Redesigning an antibody against ribosomal protein uL23

The target is large ribosomal subunit protein uL23: MSTDHYRILEKPLITEKSTMMLEDGNRVMFQVKRDANKLQIKQAVEKIFNVTVLDVNTLNVKPRQKRFGRNVGFTKASKKAIVTLKDGDKIDFFEGA

The starting antibody Fv, numbered sequentially along each chain, is: VH: QVQLQESGPGLVKPSETLSLTCTVSGFSEIYNIIHWVRQAPGKGLEWLGVIHTIGMKLYNTPFTSRLTISVDTSKNQFSLKLSSVTAADTAVYYCARLYKSVLLHWGQGTLVTVSS VL: EIVLTQSPDFQSVTPKEKVTITCRASQSVGKYLHWYQQKPDQSPKLLIKHASTLASGIPSRFSGSGSGTDFTLTINSLEAEDAATYYCQQNYTSPLTFGQGTKLEIK

Predicted structure:
């Protein structure tokens, strides 16, 4: 039995864009584990936050070139999920920390 | 079945630290979101803060310097500490569990009196 | 911070009468407004969630309405056991806030 739902969700993504998505359709954005599938993401969000998830959309974020002074590197490849919640459900302390 | 229970001392001296525990049991969910709410005698309800089982928390702004909320996941126990208390902190303290976006399950409350 | 203002603060009522309690928010909270009942020496009890949805096990004489800034709790035929203090609460934004309460007493 897997109870390790927090390994699926890496962090909530709180931006002006994610706030607008909440207003447009009760949606929340997360950074998730790269190999997570939609079912794993849905189950993790439902278990962690006690909400009902109607839909999950994912997108892969490609690595980007990044400079550290004279050094050049790349940002880590990542995966984002847009999670649609049942009308009336919300994540109460969606961190804006 | 008792699902949330607050416990702690009923009397605390001014300037000391108030310390409370909320024990959570009887839910099938392994993660809990626990809010702390207090009520001064004859007054309304005041939200103090919230904590998730995974340790994420948020405090009501007036309390950020004095309030600490924590969780012991092995015991499913949630703790509240309020430092430097005064008579204004005399209240019934509740823990309440969030379910489907509402505070559905409440403990019975525990009165804490701040007095010399 | 969103301030919730209830009206009235206190009402003495006769059984079987209709009772209306209002809650006004200082800014829109959409439908994220909930109603609680608190009897003497008891914990708050959820009555209405999301402005108008009756909580499980709550008698149908209770109803709620409104959205945005203006909300109403209605008790359609008051029973003796409805003597309590009623609070509205918003969770649209942090911090969570409660109205100041409306105390109902039986004449």
């Amino acid at each position: 039995m897997s109870t390790d739902h927090y390994r699926i969700l890496e962090k909530p993504l709180i931006t002006e864009k994610s706030t607008m998505m909440l207003e447009d359709g009760n949606r929340v954005m997360f950074q998730v584990k790269r190999d997570a599938n939609k079912l794993q993401i849905k189950q993790a969000v439902e278990k962690i936050f006690n909400v009902t998830v109607l839909d999950v959309n994912t997108l892969n974020v490609k690595p980007r070139q990044k400079r550290f002074g004279r050094n050049v590197g790349f940002t880590k490849a990542s995966k984002k999920a847009i999670v649609t919640l049942k009308d009336g459900d919300k994540i109460d302390f969606f961190e804006g920390a | 079945q008792v699902q949330l229970q607050e416990s702690g001392p009923g009397l605390v001296k001014p300037s000391e630290t108030l310390s409370l525990t909320c024990t959570v049991s009887g839910f099938s969910e392994i993660y809990n979101i626990i809010h702390w709410v207090r009520q001064a005698p004859g007054k309304g309800l005041e939200w103090l803060g919230v904590i998730h089982t995974i340790g994420m928390k948020l405090y009501n702004t007036p309390f950020t310097s004095r309030l600490t909320i924590s969780v012991d996941t092995s015991k499913n126990q949630f703790s509240l500490k309020l430092s430097s208390v005064t008579a204004a902190d005399t209240a019934v303290y509740y823990c309440a569990r969030l379910y489907k976006s509402v505070l559905l399950h409440w403990g019975q409350g525990t009165l804490v009196t701040v007095s010399s | 911070e969103i301030v919730l203002t209830q009206s009235p603060d206190f009402q003495s009522v006769t059984p079987k009468e209709k009772v209306t309690i209002t809650c006004r928010a200082s800014q829109s909270v959409g439908k994220y407004l909930h109603w609680y009942q608190q009897k003497p020496d008891q914990s708050p009890k959820l009555l209405i969630k999301h402005a108008s949805t009756l909580a499980s096990g709550i008698p149908s004489r209770f109803s709620g309405s409104g959205s945005g800034t203006d909300f109403t709790l209605t008790i359609n035929s008051l029973e003796a056991e409805d003597a309590a203090t009623y609070y509205c609460q918003q969770n649209y934004t942090s911090p969570l806030t409660f109205g100041q309460g409306t105390k109902l007493e039986i004449k």

All structures and changes in binding described here come from computation, not measurement.

What happens when heavy-chain H52L and Y99S are made together? Predicted binding is about the same, so the starting design stays. Leu52 still rests against target Phe49 but gives up histidine's packing and backbone hydrogen bond at target Ile48, while Ser99 only grazes target Asn50. Two hydrogen bonds elsewhere also disappear. New packing may compensate, with heavy-chain Ile54 meeting target Ile48 and heavy-chain Leu58 meeting target Phe94.

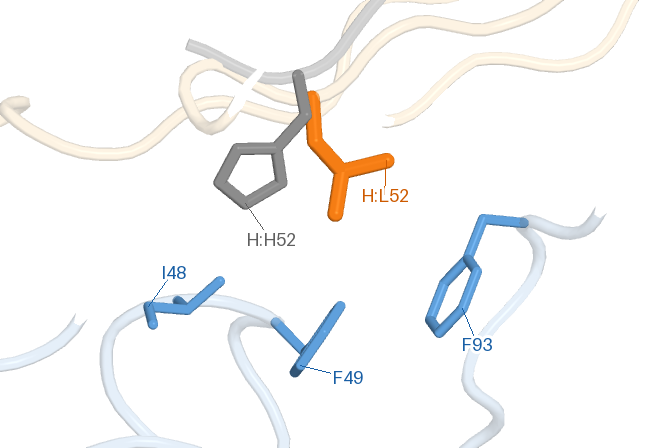
Heavy-chain H52L is shown with the old side chain gray, the new one orange, and target Ile48, Phe49 and Phe93 blue. In every panel, a dashed line is a polar contact in that particular model; only those that persist from model to model count as bonds in the text.

How does heavy-chain H52M fare alongside heavy-chain K100T? Computed binding goes down sharply. In the starting design, His52 hydrogen-bonds to the backbone of target Ile48, and Lys100 to target Asn50 and Thr52. Disturbing both sites may be too much, but the variant cannot be placed reliably on the target, so its contacts are unknown.

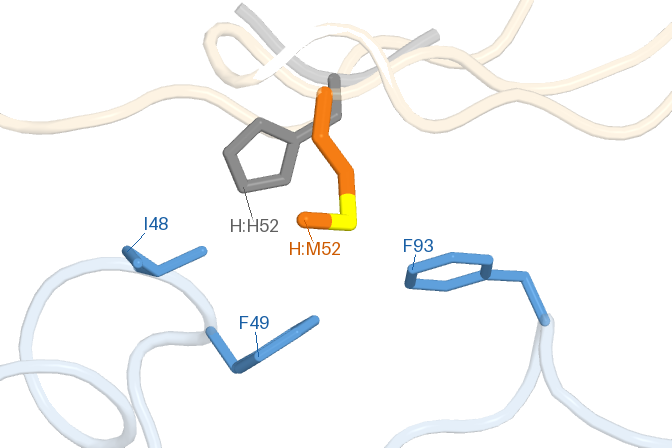
Heavy-chain H52M appears beside target Ile48, Phe49 and Phe93.

What if two tyrosines become small residues, through heavy-chain Y99A and light-chain Y32S? The result is far inferior by the score. The heavy-chain ring lay against target Asn50, and the light-chain ring against target Gly88 and Lys90. Losing that surface is a plausible cause, though no dependable binding arrangement emerges to confirm it.

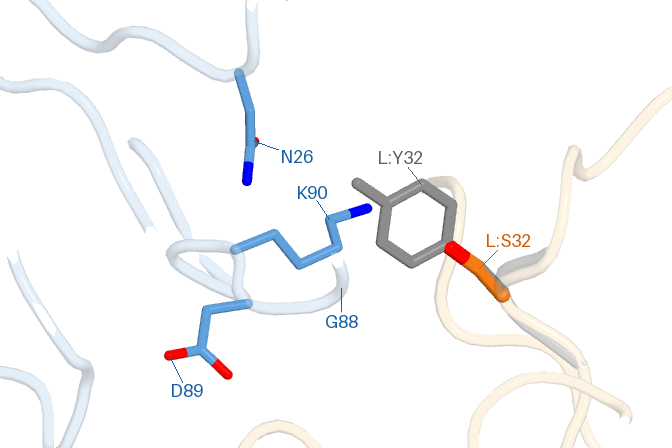
Light-chain Y32S is overlaid on the earlier pose, near target Gly88, Asp89 and Lys90.

What do heavy-chain E29Y and K100H do? Predicted binding is stronger, and this becomes the best design so far. His100 keeps the backbone-to-backbone hydrogen bond with target Asn50, trades lysine's bond to target Thr52 for one to Asp89, and nestles against target Val51, Thr52 and Asp89. Tyr29, like the glutamate before it, hardly reaches target Asn50. The contacts suggest that the compact polar ring fits well, but neither substitution is tested alone.

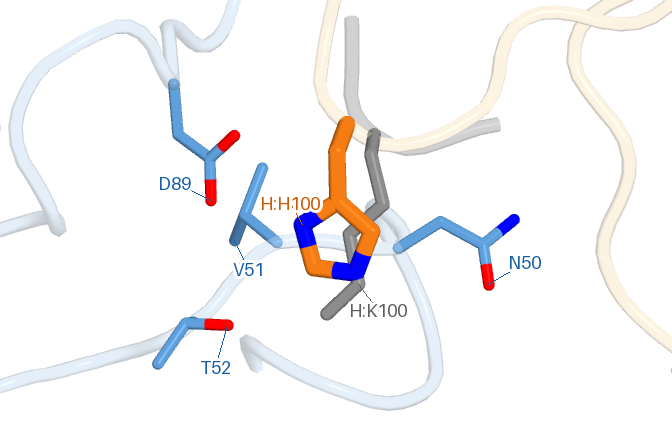
Heavy-chain K100H sits among target Asn50, Val51, Thr52 and Asp89.

What follows from heavy-chain K57T combined with the heavy-chain reversal H100K? Computed binding goes down steeply. Lys57 only brushed target Phe94 and Glu95, whereas His100 supplied packing and the bond to target Asp89. The variant has no trustworthy placement, yet the starting design had one with Lys100, so the reversal alone may not explain this.

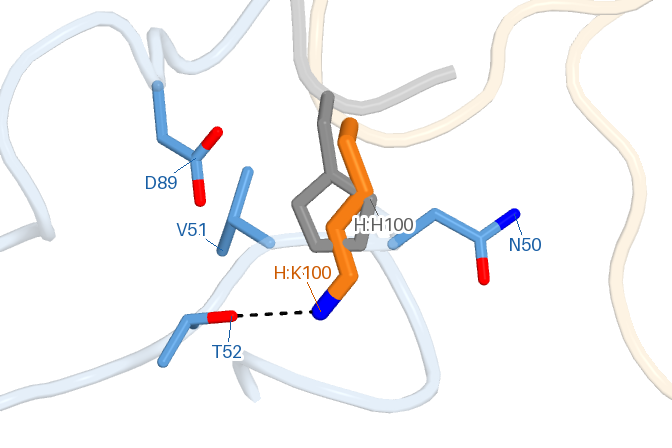
Heavy-chain H100K is drawn with target Asn50, Val51, Thr52 and Asp89.

How does the design respond to heavy-chain I33M with light-chain N91D? Predicted binding is much weaker. Ile33 skimmed target Phe49, while Met33 presses on target Phe94, and the antibody shifts, losing packing at target Lys47, Thr52 and Phe93. Asp91 retains the backbone hydrogen bond to target Lys90, so the shift seems the likelier source of the loss.

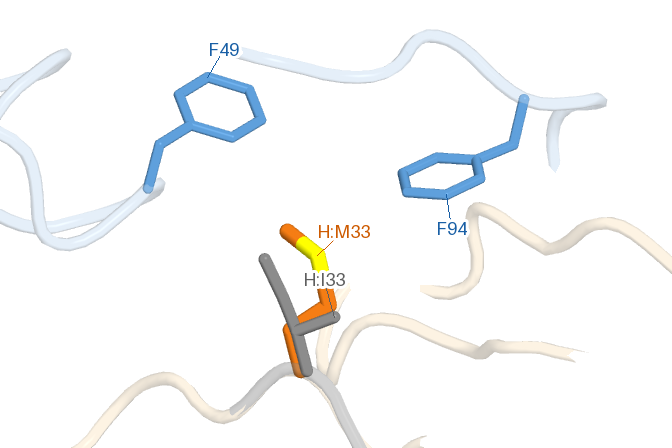
Heavy-chain I33M is seen near target Phe49 and Phe94.

What does heavy-chain Y99Q do by itself? It is far inferior by the score. The ring that lay against target Asn50 is gone, and no reliable complex is predicted. A flexible amide may be a poor replacement for that flat surface. Still, serine was tolerated here alongside heavy-chain H52L, so the need for a ring appears to depend on context.

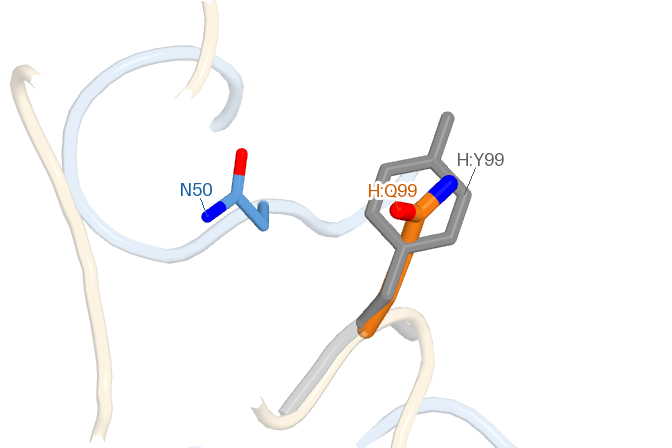
Heavy-chain Y99Q is superimposed on the earlier pose beside target Asn50.

And heavy-chain I33V, which removes a single methyl group? Computed binding goes down. The light touch on target Phe49 gives way to packing on target Phe94, and heavy-chain Met56 now meets Phe49. As with methionine at position 33, the antibody shifts, which suggests that this residue helps set how it sits.

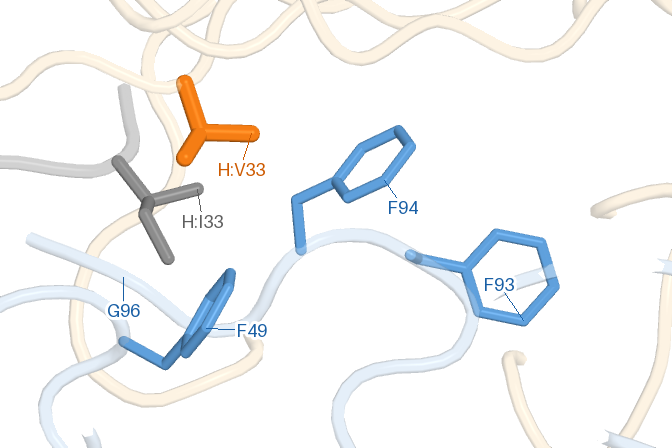
Heavy-chain I33V is pictured with target Phe49, Phe93 and Phe94.

Where does a step with heavy-chain L98Q and light-chain Y32W lead? The variant is superior by the score, and both substitutions are carried forward. Trp32 covers target Gly88 and Lys90 as tyrosine did, and Gln98, like leucine, scarcely meets target Asn50. A broader ring may cover this target loop more fully, but the similar contacts do not explain the gain or show which substitution provides it.

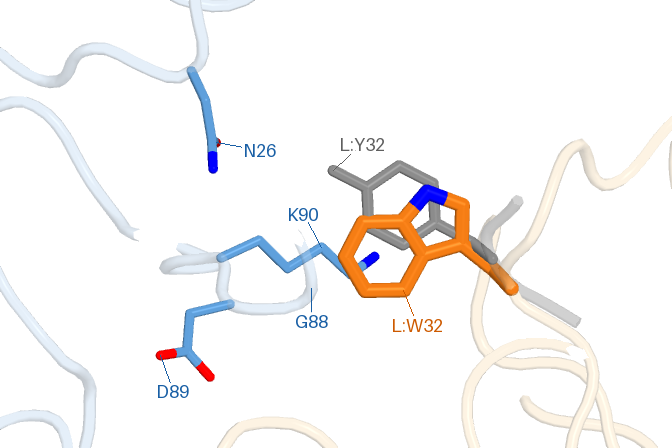
Light-chain Y32W lies beside target Gly88, Asp89 and Lys90.

What comes of introducing a positive charge with heavy-chain S101R? Predicted binding becomes far weaker. Serine hydrogen-bonded to the backbone of target Lys90. Arginine instead lies against target Asp89 and Lys90 and forms a salt bridge with target Asp92, but brings its charge close to the positive lysine. Light-chain Asn91 also loses its bond to that lysine. Repulsion and lost hydrogen bonds probably outweigh the salt bridge.

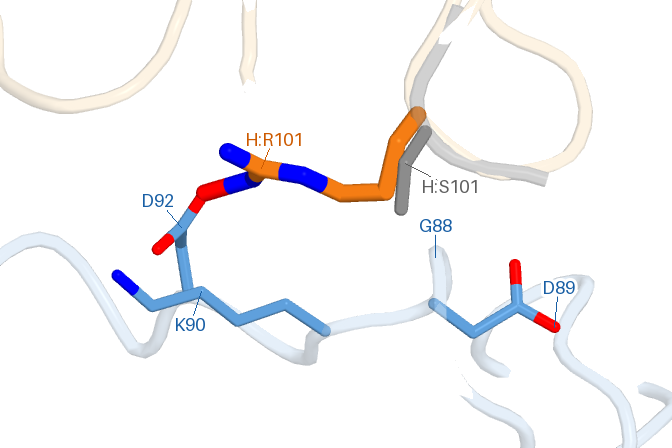
Heavy-chain S101R is shown with target Asp89, Lys90 and Asp92.

Does removing a hydroxyl through heavy-chain Y99F matter? Computed binding is essentially unchanged, and the best design so far keeps tyrosine. Phenylalanine also rests on target Asn50, implying that the hydroxyl adds little. Light-chain His50 loses its hydrogen bond to target Gly88 at no evident net cost.

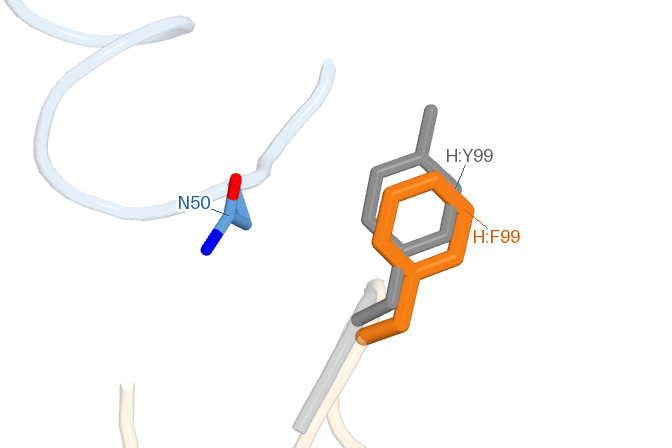
Heavy-chain Y99F appears next to target Asn50.

What about heavy-chain I33N with light-chain Y92H? This pair is inferior by the score. Asn33 lacks even isoleucine's faint contacts with target Phe49 and Phe94, and His92 only grazes target Lys90, to which the backbone of Tyr92 was hydrogen-bonded. Heavy-chain Ser101 also moves its bond from target Lys90 to Gly88. A looser hold on the lysine or the phenylalanines could be responsible.

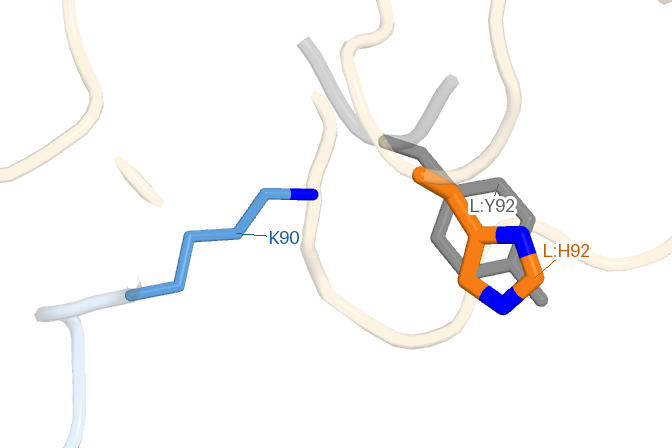
Light-chain Y92H is drawn beside target Lys90.

What is the effect of light-chain P95R? Computed binding goes up, and the substitution joins the best design so far. Proline had no steady contact, and arginine only just reaches target Glu95, but neighboring light-chain Ser94 gains a hydrogen bond to target Asp92. Replacing the rigid proline may let the loop adjust, perhaps helped by attraction to these acidic residues.

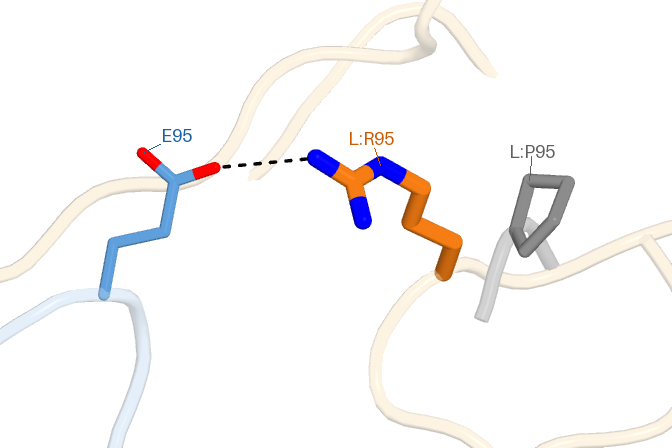
Light-chain P95R is seen with target Glu95.

How do two asparagines, from heavy-chain V50N and M56N, perform? Predicted binding is weaker. Val50 lay against target Phe94, and Met56 against target Phe93 and Phe94. Their replacements keep only a glancing contact from position 56 to Phe93, and heavy-chain Leu58 loses Phe94 too. Polar amides probably suit this aromatic patch less well than hydrophobic side chains.

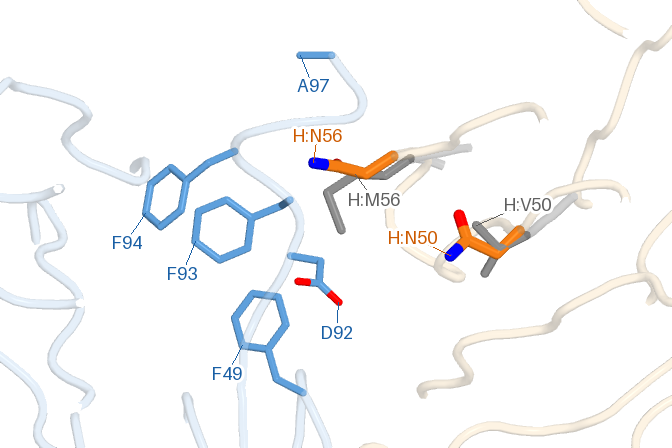
Heavy-chain V50N and M56N are shown near target Phe49, Phe93 and Phe94.

What happens when heavy-chain I33V is paired with heavy-chain S101Y? Computed binding goes down. Val33 loses the faint contacts with target Phe49 and Phe94. Tyr101 leans on target Lys90 and Asp92 and hydrogen-bonds to the latter, and heavy-chain Tyr31 gains a bond to target Asn50. However, target Lys90 loses its bonds to heavy-chain position 101 and light-chain Asn91, as it did with arginine. That may contribute, although I33V was already unfavorable alone.

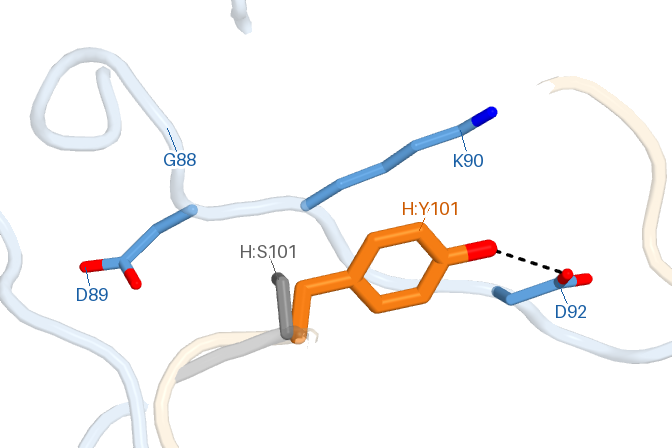
Heavy-chain S101Y is pictured with target Asp89, Lys90 and Asp92.

The best design overall carries heavy-chain E29Y, L98Q and K100H with light-chain Y32W and P95R. Its predicted binding is far stronger than that of the starting design, and its interface is modelled with moderate confidence.

Its sequence is: VH: QVQLQESGPGLVKPSETLSLTCTVSGFSYIYNIIHWVRQAPGKGLEWLGVIHTIGMKLYNTPFTSRLTISVDTSKNQFSLKLSSVTAADTAVYYCARQYHSVLLHWGQGTLVTVSS VL: EIVLTQSPDFQSVTPKEKVTITCRASQSVGKWLHWYQQKPDQSPKLLIKHASTLASGIPSRFSGSGSGTDFTLTINSLEAEDAATYYCQQNYTSRLTFGQGTKLEIK

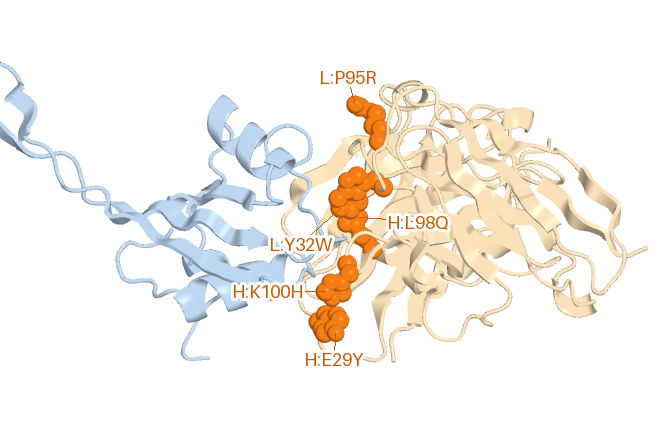
The final complex shows the target in pale blue and the antibody in pale orange, with changed side chains as orange spheres.

Against this target, the predictions favor hydrophobic side chains at heavy-chain positions 50, 56 and 58 to cover target Phe93 and Phe94, with heavy-chain Tyr31, His52 and Ile54 around target Ile48. They favor an aromatic ring at heavy-chain position 99 against target Asn50, followed by a histidine that reaches target Val51, Thr52 and Asp89.

Along the target loop from Gly88 to Asp92, the favored design has a broad ring at light-chain position 32, a small serine at heavy-chain position 101, and backbone hydrogen bonds from light-chain Asn91 and Tyr92 to target Lys90. Arginine is preferred to proline at light-chain position 95, beside the bond from Ser94 to target Asp92. The predictions argue against bulky residues at heavy-chain position 101, polar replacements over the phenylalanines, and changes to heavy-chain Ile33, however slight its contacts look.